# Mutating a minibinder against a GspH domain-containing protein

The target is a general secretion pathway GspH domain-containing protein.

Target sequence: MGGMQLRSSGKEIANQLRMVRAQAIARGEAQRFVIEPQQHRWQGADGKAGDVSARLQLAFEGAAQLATAPGQGVIEFHPDGGSSGGRIRLQQGSAEWRIDVGWLTGEIRSGPWRGEP

Starting binder: GITIKLKEEGDYVDIDMFVELSKEAKNLENLFKFRRKLSKLAKKYDFEAEGKPNPEKGYLELFMRVKKDDAEKVIEEVLRLLEETGVYHFNQ

Structure prediction before any mutation:
């Protein structure tokens, strides 16, 4: 099990993703969540931004075509609730928190990852 | 090409569809249009679906769980949507 920073950061990012998705639906316009793993920061709903502890390793998997800078991760939510999809991984030592965003549904699944079964 | 694998699971059929993308679908716009239409189809036939696009490698994987009685029609509609949106072009 990771430290409290791993869980709290993972939950915060997942909540921001949910807020960005809700705004895309409510506004009828595409909305973006942005994460910069090497800079340990993210940008979410309504220009809100946050930092992630430098002790955590961050990784992003998703559509590279949406990035506007090297290493930038972008998840774009659309008015129908769907998204560009992606995965955010937060690691501390051997512990990992994983956040998955569904392409078709835009559903955000967040929680500890226990490794390959 | 398109590869379709079917597995019957009780009253449902799991459909795994691997689609080699057209050149224009390597942009995200055609994929987003297809995604929106697939979402509407899933609501119409009340089935679960998800996808994993990989436009950089030129493919799209689709995973659908459809009632057995609807499976053939859903496959037909998905193939039609792939062509309609330009995500895949059937050779004529």
């Amino acid at each position: 099990m990771g430290g409290m920073q791993l869980r709290s950061s993972g939950k915060e990012i997942a909540n921001q993703l949910r807020m960005v998705r809700a705004q895309a639906i409510a506004r009828g316009e595409a909305q973006r969540f942005v994460i910069e793993p090497q800079q340990h920061r993210w940008q979410g709903a309504d220009g809100k931004a946050g930092d992630v502890s430098a002790r955590l390793q961050l990784a992003f998997e998703g559509a590279a075509q949406l990035a506007t800078a090297p290493g930038q991760g972008v998840i774009e939510f659309h008015p129908d609730g769907g998204s560009s999809g992606g995965r955010i991984r937060l690691q501390q030592g051997s512990a990992e928190w994983r956040i998955d965003v569904g392409w078709l549904t835009g559903e955000i699944r967040s929680g500890p990852w226990r490794g390959e079964p | 090409g398109i590869t379709i694998k079917l597995k019957e699971e009780g009253d449902y059929v799991d459909i795994d569809m691997f689609v080699e993308l057209s050149k224009e679908a390597k942009n995200l716009e055609n994929l987003f249009k297809f995604r929106r239409k697939l979402s509407k189809l899933a609501k119409k036939y009340d089935f679960e679906a998800e996808g994993k696009p990989n436009p950089e490698k030129g493919y799209l994987e689709l995973f659908m769980r459809v009632k057995k009685d609807d499976a053939e029609k859903v496959i037909e509609e998905v193939l039609r949507l792939l062509e309609e949106t330009g995500v895949y072009h059937f050779n004529q």

All structures and binding outcomes here are computed predictions, not measurements.

## The first helix and nearby positions

Problem: In the starting binder, our initial template, Phe32 rests against target His78 and Ser84, and Glu56 against target Ala64. Arg35 hydrogen-bonds to target His78, forms a salt bridge with Asp80, and touches Gly82, Trp103 and Leu104. Does p.Phe32Thr + p.Arg35Tyr + p.Glu56Phe make the predicted association less stable?

Solution: Yes, far less stable. No reliable bound structure emerges. Tyrosine cannot form the salt bridge and threonine offers little packing surface, though neither can be blamed alone.

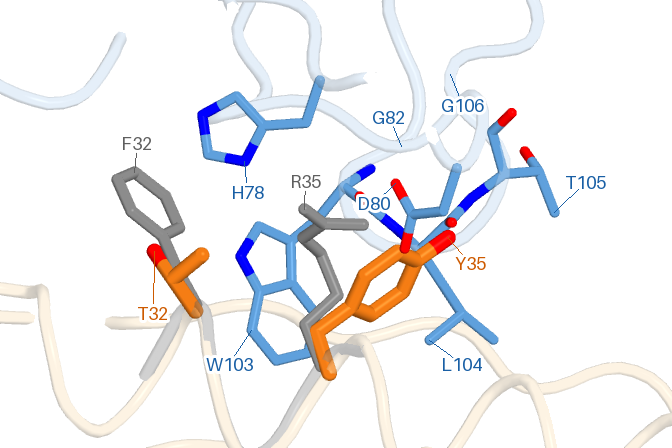
Mutations p.Arg35Tyr and p.Phe32Thr, laid onto the template's pose near target His78, Asp80 and Trp103, with old side chains gray, new ones orange and target residues blue. Throughout, dashed lines are the polar contacts of just the one model drawn; a bond that most other predictions lack is treated as absent in the text.

Problem: Binder Pro53, in the third strand, lies against target Trp103, which Arg35 also touches. Does p.Arg35Lys + p.Pro53Tyr compromise predicted binding relative to the template?

Solution: Yes, severely, and the mutant cannot be placed with confidence. Lysine keeps the positive charge, so suspicion falls on bulky tyrosine replacing a compact, rigid proline.

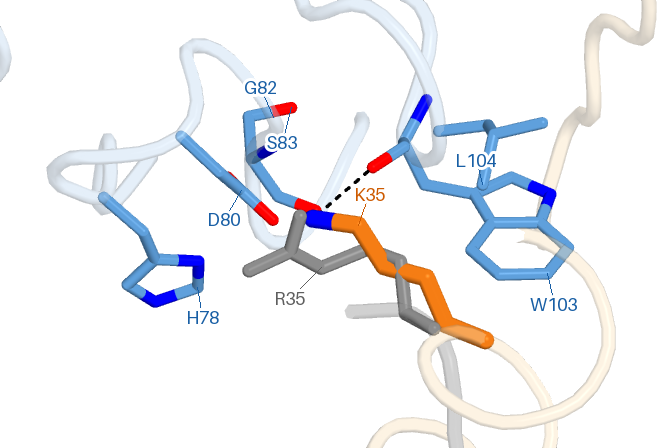
Mutation p.Arg35Lys with target His78, Asp80, Trp103 and Leu104.

Problem: Binder Arg35 pairs with target Asp80, which Arg36 only grazes. Which is predicted to bind more tightly, p.Arg35Phe + p.Arg36His or the template?

Solution: The template, by far. The mutant's placement is uncertain, plausibly because phenylalanine supplies neither a charge for target Asp80 nor a hydrogen bond for His78.

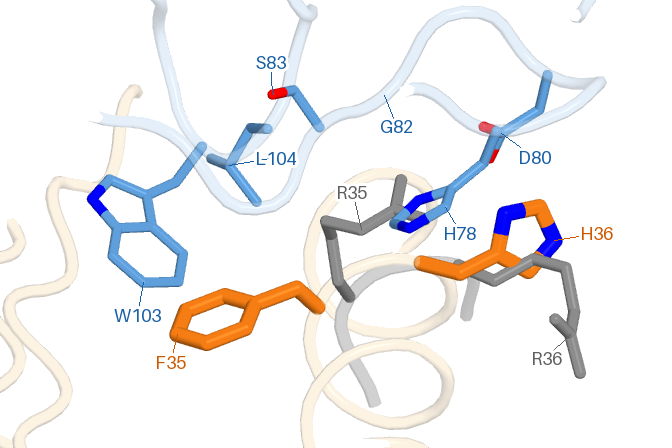
Mutations p.Arg35Phe and p.Arg36His near target His78 and Asp80.

Problem: Binder Ala49, in the third strand, brushes target Leu104 and Thr105, while Arg35 bonds to target His78 and Asp80. Is p.Arg35Lys + p.Ala49Gly likely to make the binder stickier?

Solution: Yes, it is predicted to be stickier, and it becomes the template. Lys35 keeps both polar interactions but stops packing against target Gly82. Gly49 remains marginal, and binder Glu50 now packs against target Thr105, perhaps because its strand settles differently. Lysine is thus tolerated, which points toward p.Pro53Tyr in the earlier loss.

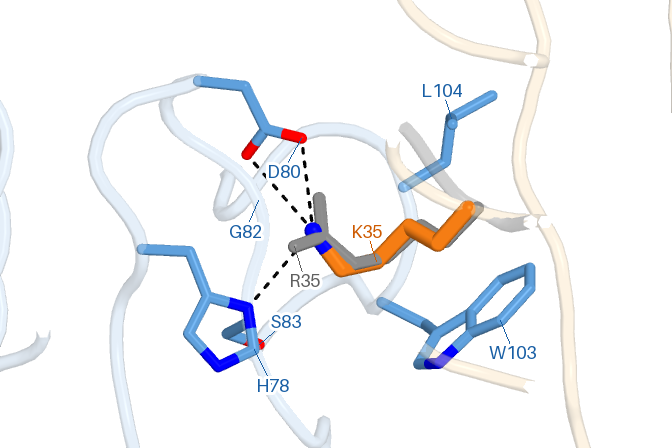
Mutation p.Arg35Lys beside target His78, Asp80 and Gly82.

Problem: Binder Lys35 bonds to target His78 and Asp80; Lys33 and Phe90 have no lasting target contact. Does p.Lys33Ala + p.Lys35Arg + p.Phe90Ala gain or lose predicted affinity?

Solution: It gains, and becomes the template. Arg35 keeps the polar interactions and, with its broader tip, again reaches target Gly82. Binder Glu56 gains a hydrogen bond to the backbone of target Ala64, while Glu50 loses its packing against Thr105. Neither alanine contacts the target, but the credit cannot be divided.

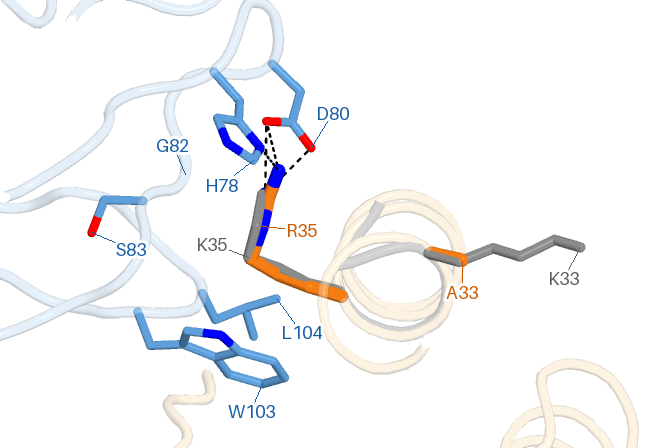
Mutations p.Lys35Arg and p.Lys33Ala, with target His78, Asp80 and Gly82.

## The strands and surrounding positions

Problem: Binder Lys52 and Val66, in strands, and Glu72, in the second helix, make no steady target contact. Would p.Lys52Glu + p.Val66Ala + p.Glu72Lys hurt predicted binding?

Solution: No, it should have no real effect, and the template stays. The replacements also stay clear of the target, which probably explains why the charge reversals matter little.

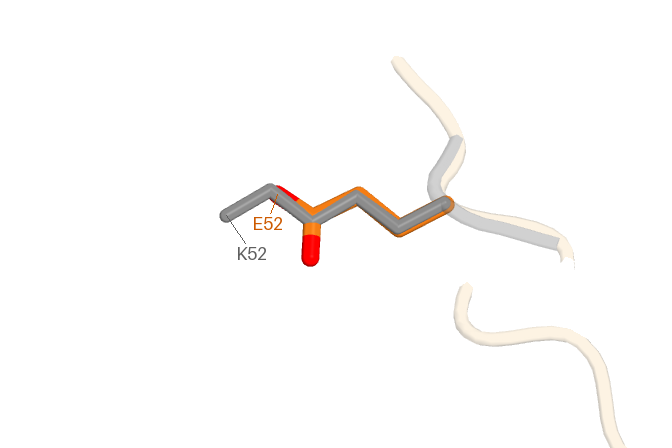
Mutation p.Lys52Glu, with no target residue close enough to draw.

Problem: Binder Leu28, in the first helix, nestles against target Ala63, Gln65 and Leu66. In the third strand, Gly49 skims target Leu104 and Thr105, and Gly51 skims Trp103 and Leu104. Does p.Leu28Val + p.Gly49Pro + p.Gly51Ser destabilize the modelled complex?

Solution: Yes, greatly, leaving no dependable bound structure. Valine may be too short, while proline and serine may distort or crowd the strand around binder Glu50.

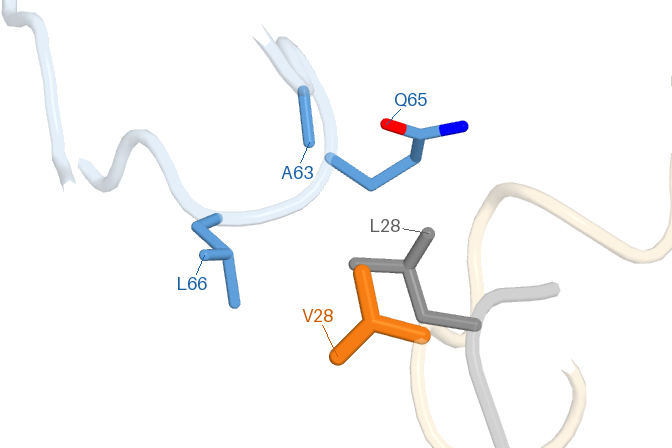
Mutation p.Leu28Val beside target Ala63, Gln65 and Leu66.

Problem: Binder strand residues Lys5 and Glu61 have no persistent target partner. Does p.Lys5Glu + p.Glu61Leu compromise predicted binding?

Solution: No, it roughly matches the template, which is kept. Neither new side chain engages the target, so their chemistry probably matters little there.

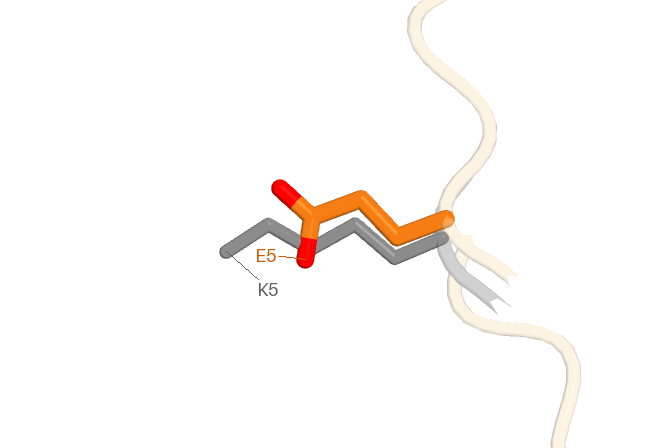
Mutation p.Lys5Glu, too far from the target for any of its residues to appear.

## The loop at position 56 and other interface positions

Problem: Binder Glu56 packs against target Ala64 and hydrogen-bonds to its backbone. In the first helix, Leu31 grazes target Trp103, and Ser39 grazes Asp80 and Leu104. Which is predicted to bind more tightly, p.Leu31Phe + p.Ser39Gly + p.Glu56Asp or the template?

Solution: The template, by a wide margin. Asp56 loses the hydrogen bond, probably for lack of reach. Phe31 and Gly39 make only slight contact, although binder Leu62 now packs against target Trp103. Glycine may also weaken the helix.

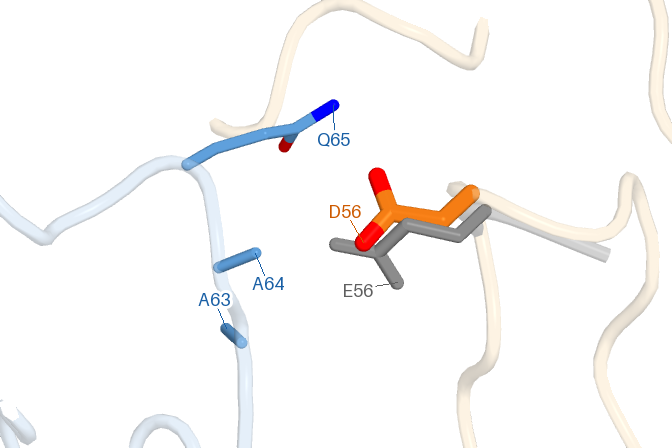
Mutation p.Glu56Asp near target Ala63, Ala64 and Gln65.

Problem: Binder Leu60, in the fourth strand, leans on target Trp103, and Glu56 bonds to target Ala64. Is p.Glu56Ile + p.Leu60Phe likely to make the binder stickier?

Solution: No, it is predicted to be less sticky. Isoleucine's side chain cannot hydrogen-bond and hardly reaches the target. Phe60 still meets target Trp103, and binder Pro55 now meets target Gln65. However, binder Arg35 loses its bond to target His78, and Glu50 its bond and packing with target Leu104, suggesting a shifted interface.

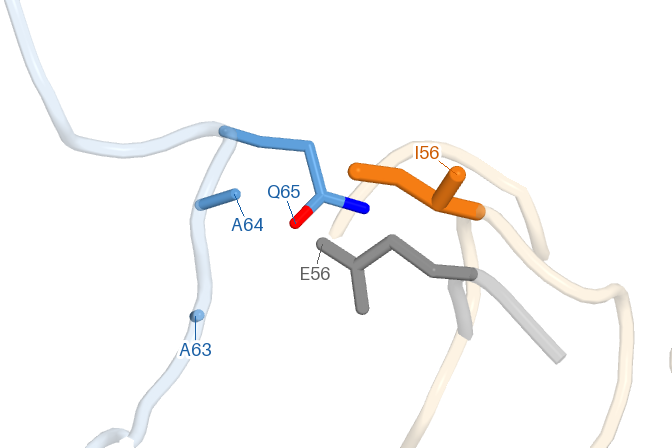
Mutation p.Glu56Ile near target Ala64 and Gln65.

Problem: Binder Glu50 packs along target Gly102, Trp103 and Leu104, hydrogen-bonding to the backbone of the latter two and to Thr105. Arg35 holds target His78 and Asp80, and Leu31 brushes Trp103. Does p.Leu31Met + p.Arg35Ala + p.Glu50Arg gain or lose predicted affinity?

Solution: It loses heavily, with no trustworthy placement. Alanine removes the salt bridge, and arginine cannot accept hydrogen bonds as glutamate does, so both polar anchors probably suffer.

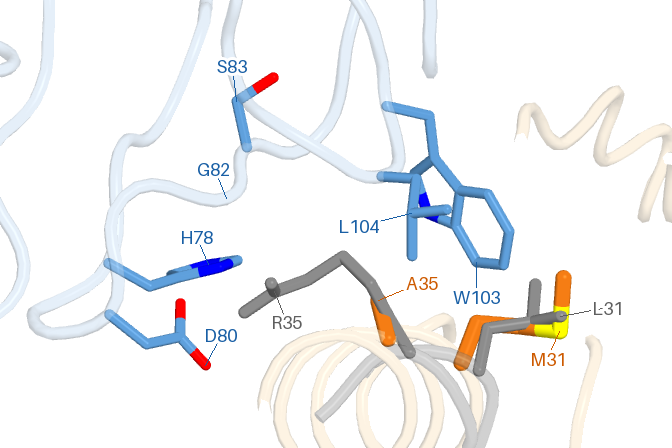
Mutations p.Arg35Ala and p.Leu31Met near target His78, Asp80 and Trp103.

## Side-chain packing along the first helix

Problem: Binder Leu28 touches target Ala63, Gln65 and Leu66; Phe32 covers target His78 and Ser84; Glu56 bonds to target Ala64. Would p.Leu28Gln + p.Phe32Ile + p.Glu56Lys hurt predicted binding?

Solution: Yes, badly. Gln28 retains only target Gln65, Ile32 only target His78, and Lys56 disengages. Binder Arg35 gains a hydrogen bond to the backbone of target Ser83, but this apparently cannot replace the lost leucine and aromatic packing and the loop's bond.

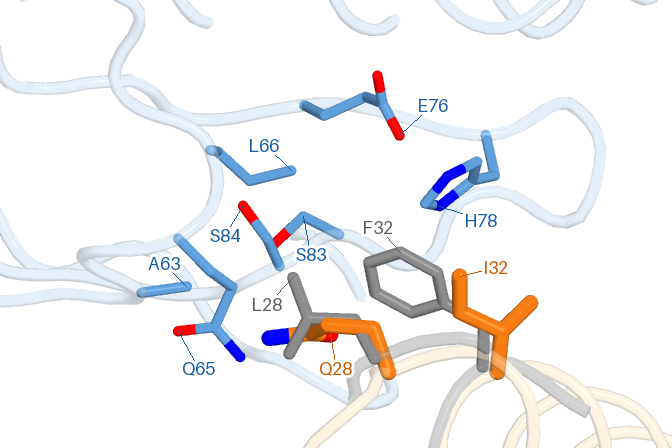
Mutations p.Leu28Gln and p.Phe32Ile with target Ala63, Gln65, Leu66, His78 and Ser84.

Problem: Binder Lys26, in a loop, makes a backbone hydrogen bond with target Gln65. Leu31 and Leu62 lightly touch target Trp103. Does p.Lys26Thr + p.Leu31Tyr + p.Leu62Phe make the predicted association less stable?

Solution: Yes, much less stable. Phe62 packs against target Trp103, but Thr26 and Tyr31 lose contact. Binder Arg35 gains a bond to the target Leu104 backbone as Glu50 loses one, and Pro55 meets target Gln65. Glu50 also stops packing against target Trp103, and Leu28 against Ala63. The larger rings may displace their neighbors.

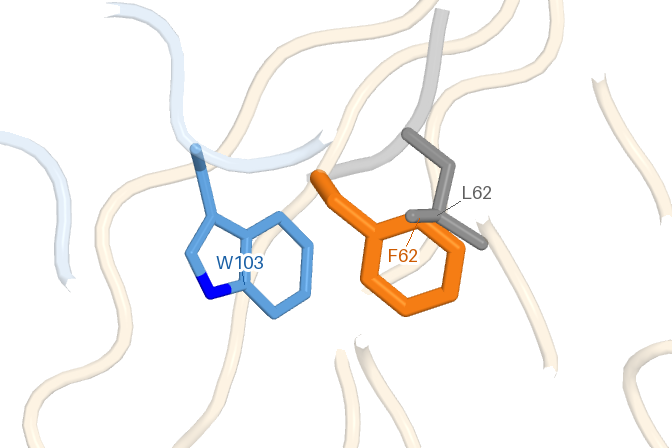
Mutation p.Leu62Phe beside target Trp103.

Problem: Binder Leu38 rests on target Leu104, Phe32 covers target His78 and Ser84, and Lys26 bonds to target Gln65. Does p.Lys26Asp + p.Phe32Tyr + p.Leu38Asn compromise predicted binding?

Solution: Yes, severely, and no convincing complex forms. Polar asparagine is a poor partner for leucine, and tyrosine's hydroxyl may not fit, but the causes cannot be separated.

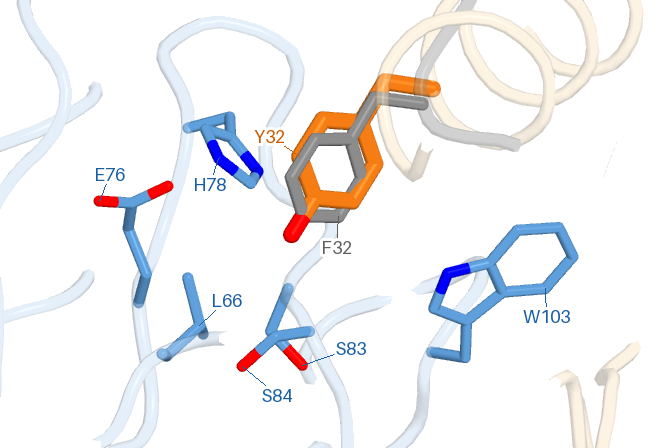
Mutation p.Phe32Tyr near target Glu76, His78 and Ser84.

Problem: Binder Pro55, in a loop, grazes target Gln65, while Leu38 packs against target Leu104. Which is predicted to bind more tightly, p.Leu38Ala + p.Pro55Asn or the template?

Solution: The template, by far. Asn55 packs against and hydrogen-bonds to target Gln65, and binder Leu31 now packs against target Trp103. Yet Ala38 scarcely reaches target Leu104, and binder Glu56 loses its bond to target Ala64. Lost hydrophobic contact and an altered loop probably outweigh the additions.

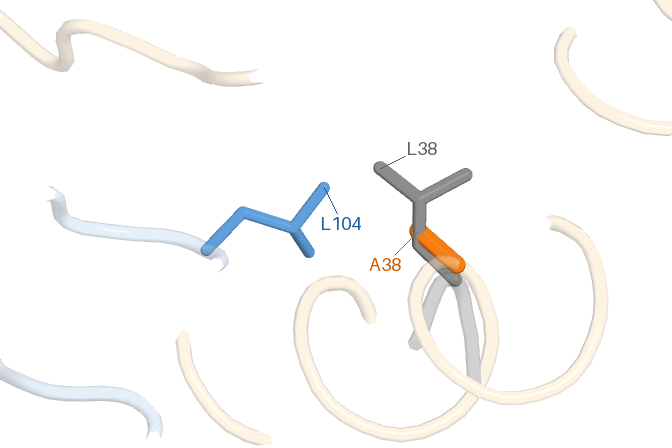
Mutation p.Leu38Ala beside target Leu104.

## The first and fourth strands

Problem: Binder Lys7 and Val66 make no sustained target contact. Is p.Lys7Arg + p.Val66Ala likely to make the binder stickier?

Solution: No, predicted binding is essentially unchanged, and the template stands. Both replacements remain off the interface, the likely reason.

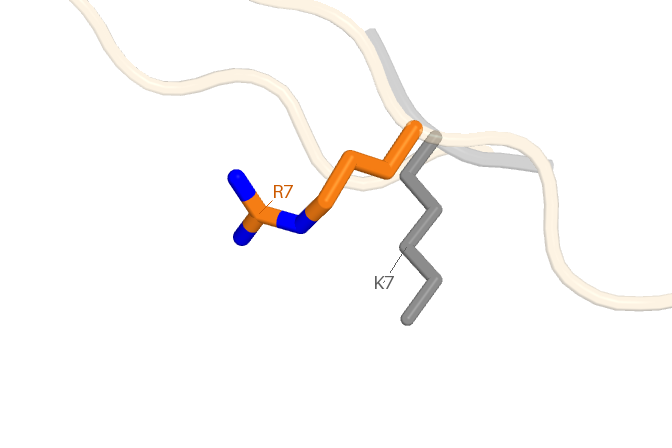
Mutation p.Lys7Arg, with no target residue within drawing distance.

## What the predictions favor

The best design carries p.Lys33Ala + p.Ala49Gly + p.Phe90Ala, with Arg35 restored. Its interface is confidently modelled, and it is predicted to bind far better than the starting binder. None of these substitutions makes a substantial target contact, so contacts alone do not explain the gain.

Final binder: GITIKLKEEGDYVDIDMFVELSKEAKNLENLFAFRRKLSKLAKKYDFEGEGKPNPEKGYLELFMRVKKDDAEKVIEEVLRLLEETGVYHANQ

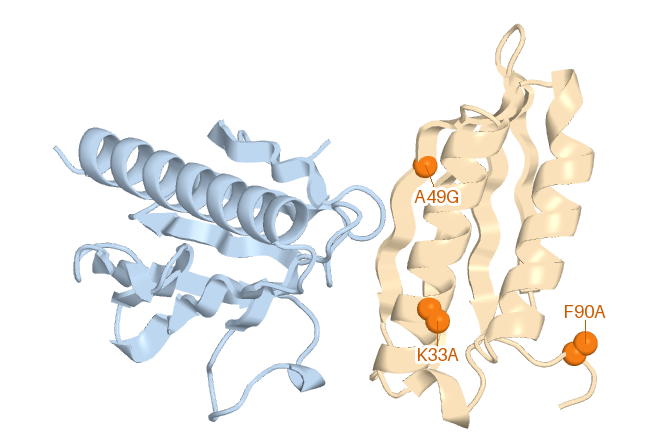
The final complex, with the target pale blue, the binder pale orange and side chains differing from the start shown as orange spheres.

The predictions favor a long, positive side chain at binder position 35, arginine or lysine, to meet target His78 and Asp80. They favor glutamate at 50, along the target loop bearing Trp103, Leu104 and Thr105, and at 56, reaching the target Ala64 backbone. Binder Lys26 adds a backbone bond with target Gln65.

The preferred packing comes from binder Leu28 against target Ala63, Gln65 and Leu66, Phe32 against target His78 and Ser84, and Leu38 against target Leu104. Binder Phe34, Pro53 and Leu60 surround target Trp103.

The modelled results argue against removing the charge at 35, shortening or adding polarity to the packing residues, replacing either glutamate, or adding aromatic bulk around target Trp103. Because mutations came in groups, these are inferences for any single position. The substitutions tried at binder positions 5, 7, 52, 61, 66 and 72 make little predicted difference.